# Interface mutations in a minibinder against an Enterococcus ORF6C domain protein

The starting design is an 86-residue minibinder that rests two helices and their connecting loop against an ORF6C domain-containing protein from an unclassified Enterococcus. All structures and binding outcomes here are computed predictions, untested by experiment.

Target sequence: MVKAKDKTETALSAVKFTLKRQDEQSEAIQTLIDVIVDVKDDVLEMKQSITKDVQELRDSITLNEVECLELQGAAFAKAKQLANEYFNGDNVSSNLFLSKYGQFLRLVYKHLKTTFNIRKYVFVRRIDFIKALNYVSNIDLTDFTTTETRMTPKQLEIIDLEKDK

Starting binder: MNPFEEYGERPVDNPRYRDLIKNSVRVQIKIIAAKDPEGLEMRLAAALEELEARERRARAEGDEEAAEAARILHEIVEEVAEELSQ

Predicted complex (target, then binder):
Amino acid sequence: MVKAKDKTETALSAVKFTLKRQDEQSEAIQTLIDVIVDVKDDVLEMKQSITKDVQELRDSITLNEVECLELQGAAFAKAKQLANEYFNGDNVSSNLFLSKYGQFLRLVYKHLKTTFNIRKYVFVRRIDFIKALNYVSNIDLTDFTTTETRMTPKQLEIIDLEKDK
Amino acid sequence: MNPFEEYGERPVDNPRYRDLIKNSVRVQIKIIAAKDPEGLEMRLAAALEELEARERRARAEGDEEAAEAARILHEIVEEVAEELSQ
């Protein structure tokens, strides 16, 4: 009776010990699963962050040399058009025309830089290249202020010097 | 503020110089018309009144050259305003 009862209690203790060990292993496995899920979520978040950063870097690339030359050419052509329109087809000296042309070129660049929020026209982003070309091509005299388009003291001096001839 | 102020102290008796000033006045009136079409007539009237006052002031001081420049600029502004009104 006591020996049989002792064998039964020993078997129950062994089963109880085995079940406790299974519970500890199950808890450790669940912890590992939770860690794996957390790591997976962190990796996914990192991947999304890196993808965003790469896109921002690609979007920040400025114009290449060919694109800069095309935008510069558009600005030169626009400044020449504005100066010709300003003088309304009148014959003017090269000195006066070049001075007014330079004034309009500075204004074209000023308005381009302000519109695209940049310090130099070569800092236009490649993703904005077509917009910048279209912007410059569509500048009109009436987009400027009266102060911006006034004859400068230098231009008035050129006129004075040339009228005596 | 008078948008034509920078021209009023210079003689405009040379026909080529007069045409250059007239072109500048045309551009300035076009800019004003594009930005404030409803206020254009009042702004032009105010500028013309100032030019008349400038002429009177210059004659009172004995500065006939400045008076004539103001008178001629007044004529130019009237000519351009008439041409653009069609």
């Amino acid at each position: 009776m006591v020996k049989a009862k002792d064998k039964t209690e020993t078997a129950l203790s062994a089963v109880k010990f085995t079940l406790k060990r299974q519970d500890e292993q199950s808890e450790a496995i669940q912890t590992l699963i939770d860690v794996i899920v957390d790591v997976k979520d962190d990796v996914l978040e990192m991947k999304q962050s890196i993808t965003k950063d790469v896109q921002e870097l690609r979007d920040s690339i400025t114009l290449n040399e060919v694109e800069c030359l095309e935008l510069q050419g558009a600005a030169f052509a626009k400044a020449k058009q504005l100066a010709n329109e300003y003088f309304n087809g009148d014959n003017v000296s090269s000195n006066l025309f070049l001075s007014k042309y330079g004034q309009f070129l500075r204004l074209v660049y000023k308005h381009l830089k302000t519109t695209f929020n940049i310090r130099k026209y070569v800092f236009v982003r490649r993703i904005d290249f077509i917009k910048a070309l279209n912007y410059v091509s569509n500048i009109d005299l009436t987009d400027f202020t009266t102060t911006e388009t006034r004859m400068t003291p230098k231009q008035l001096e050129i006129i004075d010097l040339e009228k005596d001839k | 503020m008078n948008p034509f102020e920078e021209y009023g102290e210079r003689p405009v008796d040379n026909p080529r110089y007069r045409d250059l000033i007239k072109n500048s006045v045309r551009v300035q009136i076009k800019i004003i018309a594009a930005k404030d079409p409803e206020g254009l007539e009042m702004r032009l009237a105010a500028a013309l009144e100032e030019l008349e006052a400038r002429e009177r002031r210059a004659r009172a001081e004995g500065d006939e050259e400045a008076a004539e420049a103001a008178r001629i600029l007044h004529e130019i502004v009237e000519e351009v305003a008439e041409e653009l009104s069609q």

The binder's second helix supplies most of the interface. Its Leu20 lies against target Phe87, Leu96 and Ile159, Val27 against target Tyr86 and Leu141, and Ile31 against a threonine-rich stretch around target Thr146. Binder Glu6, in the first helix, and Arg10, in the loop, form salt bridges with target Arg150 and Asp160, respectively.

Each step mutates the best binder so far, called the parent sequence, and is compared with it.

## 1. Tyr7 to Phe

Changing Tyr7 to Phe in the first helix is predicted to improve binding. The ring stays against target Met151 and Leu156, nonpolar neighbours that may suit it better without its hydroxyl. Binder Arg26 also gains a hydrogen bond to the backbone of target Glu85. The mutation is carried forward.

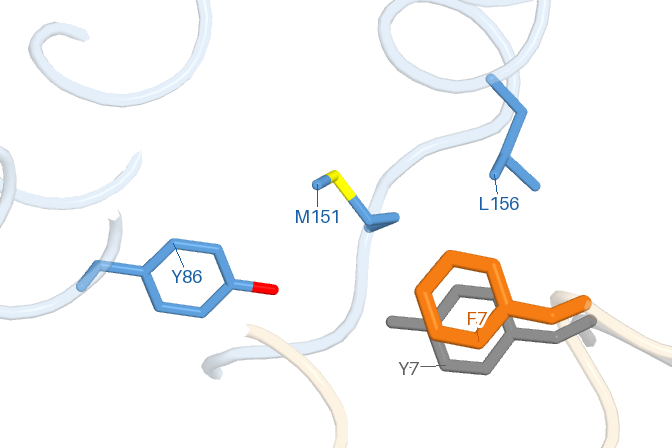
Tyr7 to Phe, with the old side chain in gray, the new one in orange, and target Tyr86, Met151 and Leu156 in blue. Only one of the repeated predictions is pictured each time, with dashes for its possible hydrogen bonds; the description keeps to bonds found in a majority of the models.

## 2. Glu5 to Ile

Glu5 to Ile, also in the first helix, leaves predicted binding about the same and is not kept. Glutamate only grazes target Arg150 and isoleucine finds no lasting partner, suggesting that this position contributes little.

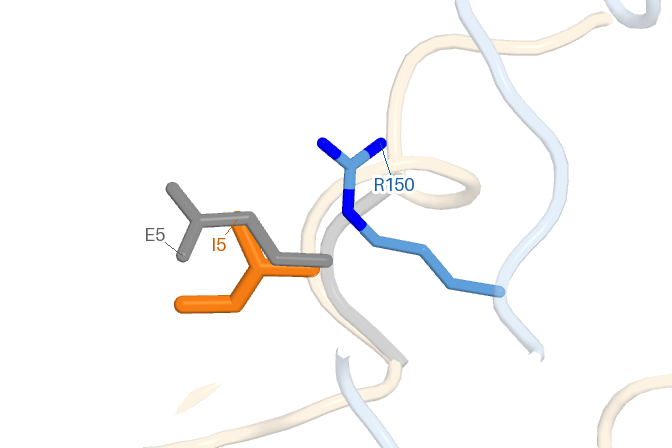
Glu5 to Ile, shown with target Arg150.

## 3. Arg16 to Val

In the second helix, Arg16 to Val is expected to hurt binding severely and is discarded. In the parent sequence the arginine merely brushes target Lys165, yet the variant cannot be placed reliably on the target. That slight contact does not explain so large a loss.

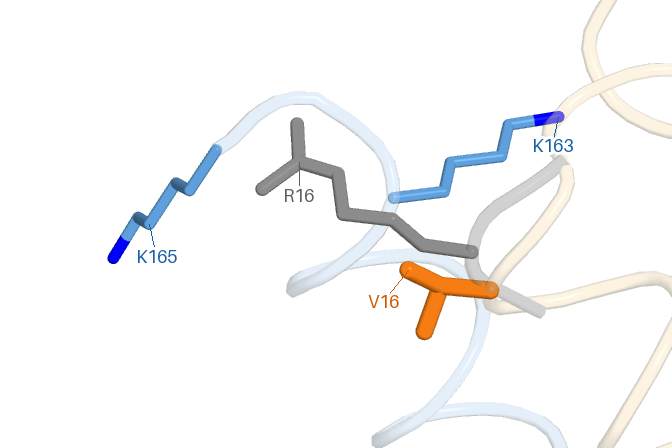
Arg16 to Val, overlaid on the parent pose with target Lys163 and Lys165.

## 4. Glu6 to Leu, Asn23 to Gly, Ile31 to Val, Ile32 to Val

Together, Glu6 to Leu, Asn23 to Gly, Ile31 to Val and Ile32 to Val are predicted to impair binding greatly, and are dropped. They remove the charge paired with target Arg150 and the amide bonded to target Phe87 and Asp90, and shorten two side chains beside target Thr146. No dependable complex emerges, and the mutations' separate effects are unresolved.

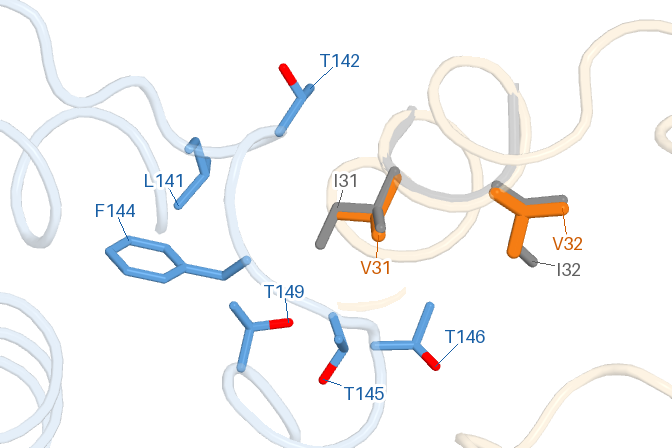
Ile31 to Val and Ile32 to Val, overlaid on the parent pose with target Thr145, Thr146 and Thr149.

## 5. Arg10 to Glu, Pro11 to Glu, Val27 to Glu, Ile31 to Ala

This step combines Arg10 to Glu, Pro11 to Glu, Val27 to Glu and Ile31 to Ala, and is expected to hurt binding badly. The variant's placement is uncertain, but its more acidic loop may repel target Asp160, the former partner of binder Arg10. In the second helix, a charge replaces nonpolar contact with target Tyr86 and Leu141, and alanine offers the target's threonines less surface. The parent sequence stands.

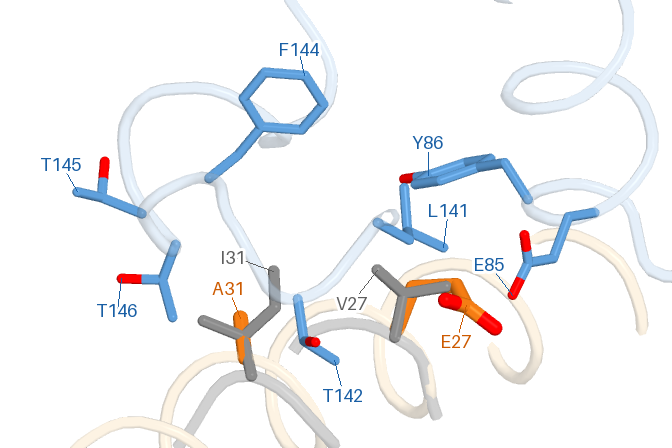
Ile31 to Ala and Val27 to Glu, overlaid on the parent pose with target Tyr86, Leu141, Thr145 and Thr146.

## 6. Gln28 to Leu

Gln28 to Leu, in the second helix, is predicted to impair binding sharply and is set aside. Glutamine lies against target Thr146 and hydrogen-bonds to target Thr149. Leucine has similar bulk but cannot form that bond, and it yields no convincing complex. This hydroxyl-rich patch probably prefers a polar partner at binder position 28.

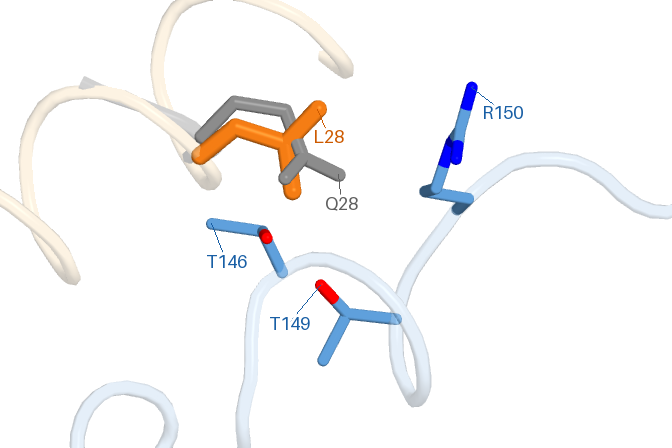
Gln28 to Leu, overlaid on the parent pose with target Thr146, Thr149 and Arg150.

## 7. Asp19 to Phe, Arg26 to Gln

Pairing Asp19 to Phe with Arg26 to Gln in the second helix is expected to hurt binding greatly, so neither is kept. The first removes a negative charge near target Asp90, while the second replaces an arginine that touches target Asn88 and bonds to the backbone of target Glu85. Losing that reach may outweigh any relief of repulsion, although the phenylalanine could also be responsible.

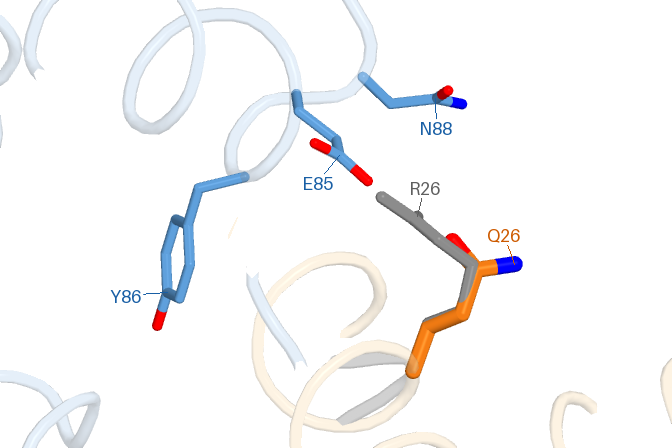
Arg26 to Gln, overlaid on the parent pose with target Glu85, Tyr86 and Asn88.

## 8. Phe7 to Leu, Arg10 to Ser

Phe7 to Leu with Arg10 to Ser is predicted to impair binding. Leucine loses the ring's hold on target Met151 and Leu156, while serine gives up the salt bridge to target Asp160 and scarcely reaches Leu156. A new contact between binder Pro3 and target Thr146 apparently fails to compensate for the smaller side chains. The parent sequence is retained.

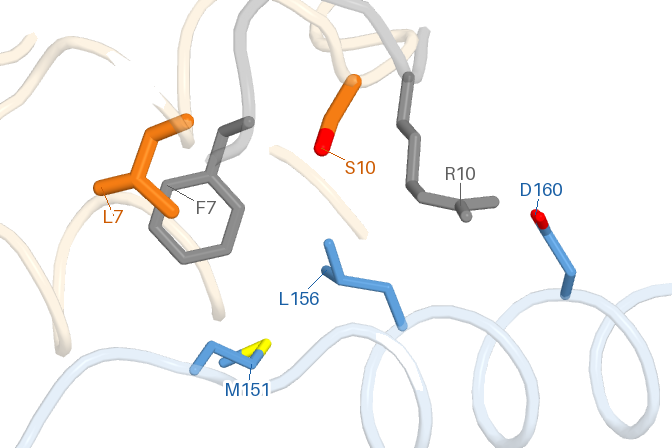
Arg10 to Ser and Phe7 to Leu, shown with target Met151, Leu156 and Asp160.

## 9. Glu6 to Arg, Tyr17 to Phe, Val27 to Ala, Gln28 to Arg

As a group, Glu6 to Arg, Tyr17 to Phe, Val27 to Ala and Gln28 to Arg are expected to hurt binding severely, and are discarded. With no reliable pose, only the old contacts offer clues. Binder Arg6 may repel target Arg150, alanine would cover less of target Tyr86 and Leu141, and binder Arg28 could crowd target Thr146. Binder position 17, beside target Ile159, loses only a hydroxyl.

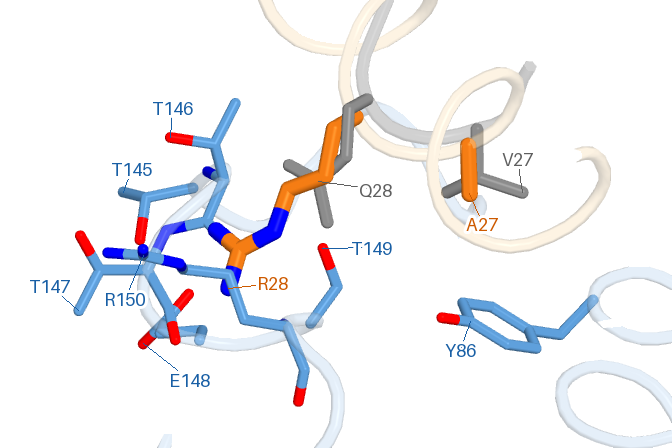
Gln28 to Arg and Val27 to Ala, overlaid on the parent pose with target Tyr86, Thr146, Thr149 and Arg150.

## 10. Asn2 to Asp, Asp19 to Arg, Val27 to Asp, Lys35 to Phe

Introducing Asn2 to Asp, Asp19 to Arg, Val27 to Asp and Lys35 to Phe is predicted to impair binding greatly, and none is retained. Binder Asn2 and Lys35 only skim the target, and arginine at position 19 could in principle attract target Asp90. Burying aspartate against target Tyr86 and Leu141 is therefore a plausible cause, but the variant gives no trustworthy structure to check.

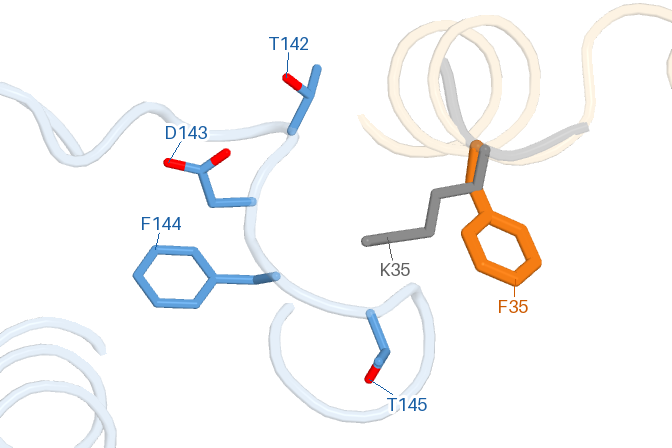
Lys35 to Phe, overlaid on the parent pose with target Thr142, Asp143, Phe144 and Thr145.

## 11. Glu6 to Gln

With Glu6 to Gln in the first helix, predicted binding is essentially unchanged, and the parent sequence stays. Glutamine loses the salt bridge to target Arg150 but still lies against that residue, and it adds a hydrogen bond to the backbone of target Met151. One polar interaction appears to substitute for the other.

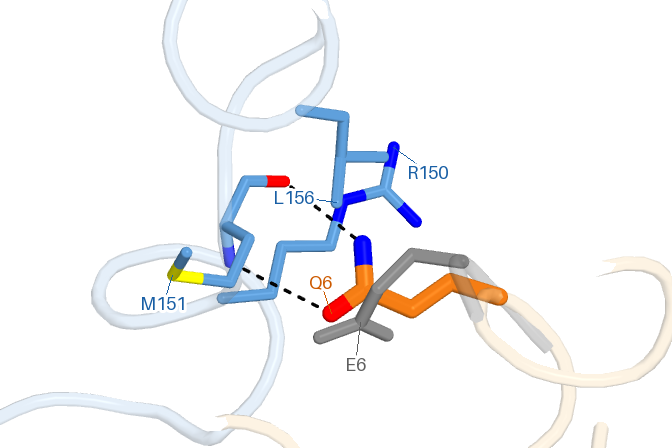
Glu6 to Gln, shown with target Arg150, Met151 and Leu156.

## 12. Arg10 to Glu, Pro11 to Glu, Gln28 to Asn, Ile31 to Leu

The combination of Arg10 to Glu, Pro11 to Glu, Gln28 to Asn and Ile31 to Leu is expected to hurt binding badly and is dropped. As in step 5, the loop turns acidic near target Asp160 and no credible complex results. Repulsion could explain both outcomes, though reshaping the two side chains against target Thr146 and Thr149 may also contribute.

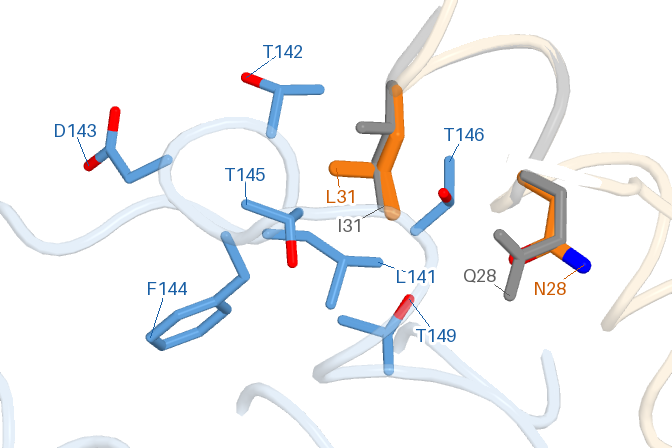
Ile31 to Leu and Gln28 to Asn, overlaid on the parent pose with target Thr145, Thr146 and Thr149.

## 13. Arg16 to Lys, Ser24 to Asp

Arg16 to Lys and Ser24 to Asp, both in the second helix, are together predicted to improve binding and enter the parent sequence. Aspartate keeps serine's hydrogen bond to target Tyr86, settles against target Tyr86, Arg150 and Met151, and accepts a hydrogen bond from the Met151 backbone. Lysine only grazes target Ile159.

Elsewhere, binder Tyr17 gains a hydrogen bond to target Asp160, and binder Leu20 shifts from target Phe87 and Leu96 to Tyr86. The added contacts may underlie the gain, but neither mutation is tested alone.

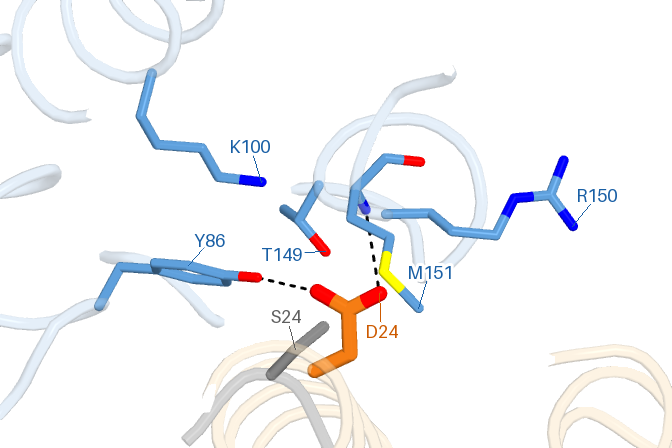
Ser24 to Asp, shown with target Tyr86, Arg150 and Met151.

## 14. Asn23 to Gly

On its own, Asn23 to Gly is predicted to impair binding and is not kept. Asparagine rests against target Tyr86 and Phe87 and hydrogen-bonds to target Asp90, whereas glycine makes no persistent contact. The missing side chain probably accounts for the loss, and glycine may also loosen the second helix.

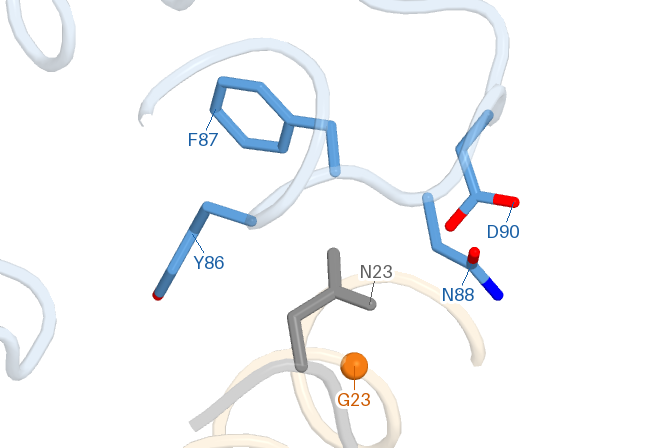
Asn23 to Gly, shown with target Tyr86, Phe87, Asn88 and Asp90.

## 15. Arg10 to Gln, Asn23 to Leu

Combining Arg10 to Gln with Asn23 to Leu is expected to hurt binding, so the parent sequence remains. The binder adopts a different pose, with its Leu23 against target Phe76 and its Gln10 at target Ser93 and Ser94. Binder Arg10 has no stable contact in the current parent sequence, which suggests that losing the asparagine's bond to target Asp90 may help drive the move.

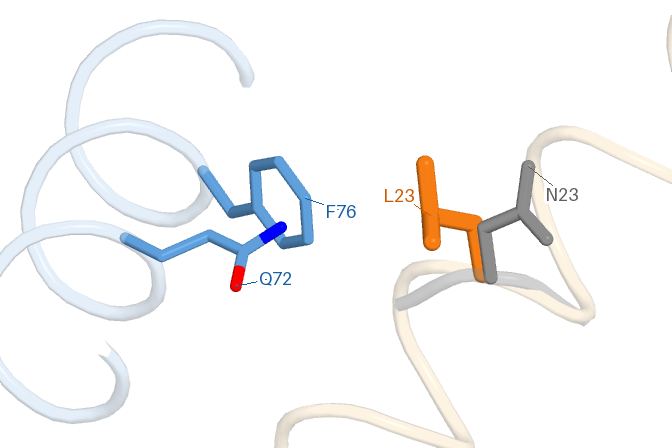
Asn23 to Leu, with the parent binder overlaid on the new pose beside target Gln72 and Phe76.

## 16. Gln28 to Asn

Gln28 to Asn is expected to help binding and is carried forward. The shorter side chain retains an amide and still meets target Thr146, consistent with the polar preference inferred in step 6. Further along the helix, binder Lys16 gains salt bridges to target Asp160 and Asp164, so the benefit may be indirect. The same mutation appears in step 12, showing how a group can mask an individual effect.

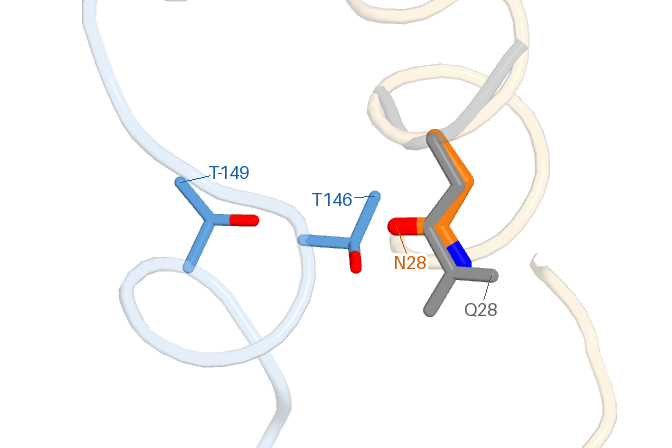
Gln28 to Asn, shown with target Thr146 and Thr149.

## 17. Gly8 to Leu, Arg10 to Ile, Leu20 to Arg, Asn28 to Gln

Together, Gly8 to Leu, Arg10 to Ile, Leu20 to Arg and Asn28 to Gln are predicted to improve binding, and all are kept. In the loop, isoleucine removes a positive charge that now sits near target Arg150, and it lies against target Met151 and Leu156. Binder Arg20 keeps leucine's contacts with target Met151 and Ile159, trades target Tyr86 for Phe87 and Leu96, and forms a salt bridge with target Asp90. Its long stem and charged tip seem suited to a nonpolar patch with an acidic rim.

Binder position 8 has no regular contact before or after, position 28 stays against target Thr146, and Lys16 loses its salt bridge to target Asp160. No single mutation can be credited.

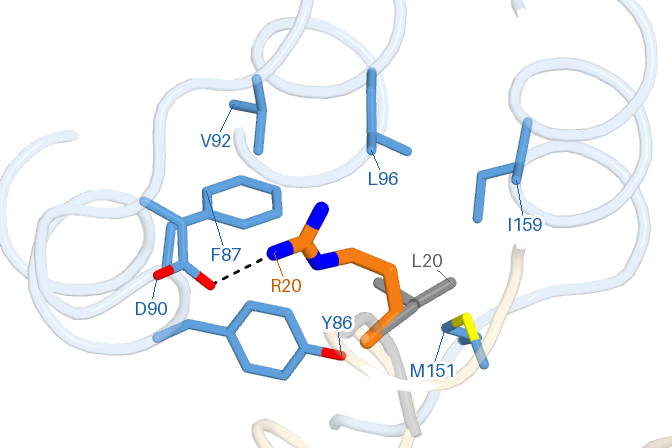
Leu20 to Arg, shown with target Phe87, Asp90, Leu96, Met151 and Ile159.

## The resulting design and the target's preferences

Step 17 gives the best design overall, with predicted binding far better than at the start. Its net mutations are Tyr7 to Phe, Gly8 to Leu, Arg10 to Ile, Arg16 to Lys, Leu20 to Arg and Ser24 to Asp, and its interface is modelled with confidence.

Final binder: MNPFEEFLEIPVDNPKYRDRIKNDVRVQIKIIAAKDPEGLEMRLAAALEELEARERRARAEGDEEAAEAARILHEIVEEVAEELSQ

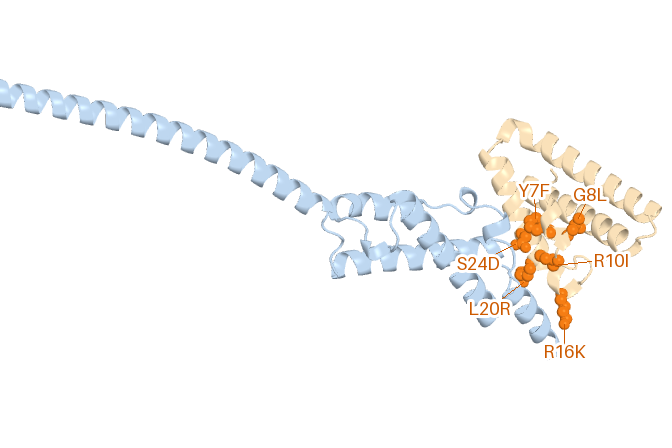
The final complex, with the target in pale blue, the binder in pale orange, and side chains that differ from the start as orange spheres.

The predictions favor an interface carried by the binder's second helix. Single mutations support Asn23 beside target Tyr86 and Phe87, an amide at position 28 beside target Thr146, and Phe7 in the first helix. Position 16 appears to prefer a long, basic side chain, while position 6 accepts glutamate or glutamine against target Arg150.

Less directly, grouped mutations and modelled contacts favor binder Arg20 reaching target Asp90, and binder Asp24 bonding to target Tyr86 and the Met151 backbone. They also favor nonpolar side chains at binder Ile10, Val27 and Ile31, facing target Leu156, Leu141 and Thr145, respectively.

The predictions argue against valine at binder position 16, glycine at 23 and leucine at 28. An acidic pair at 10 and 11, and an acidic or smaller residue at 27, also look best avoided, although these appear only alongside other mutations.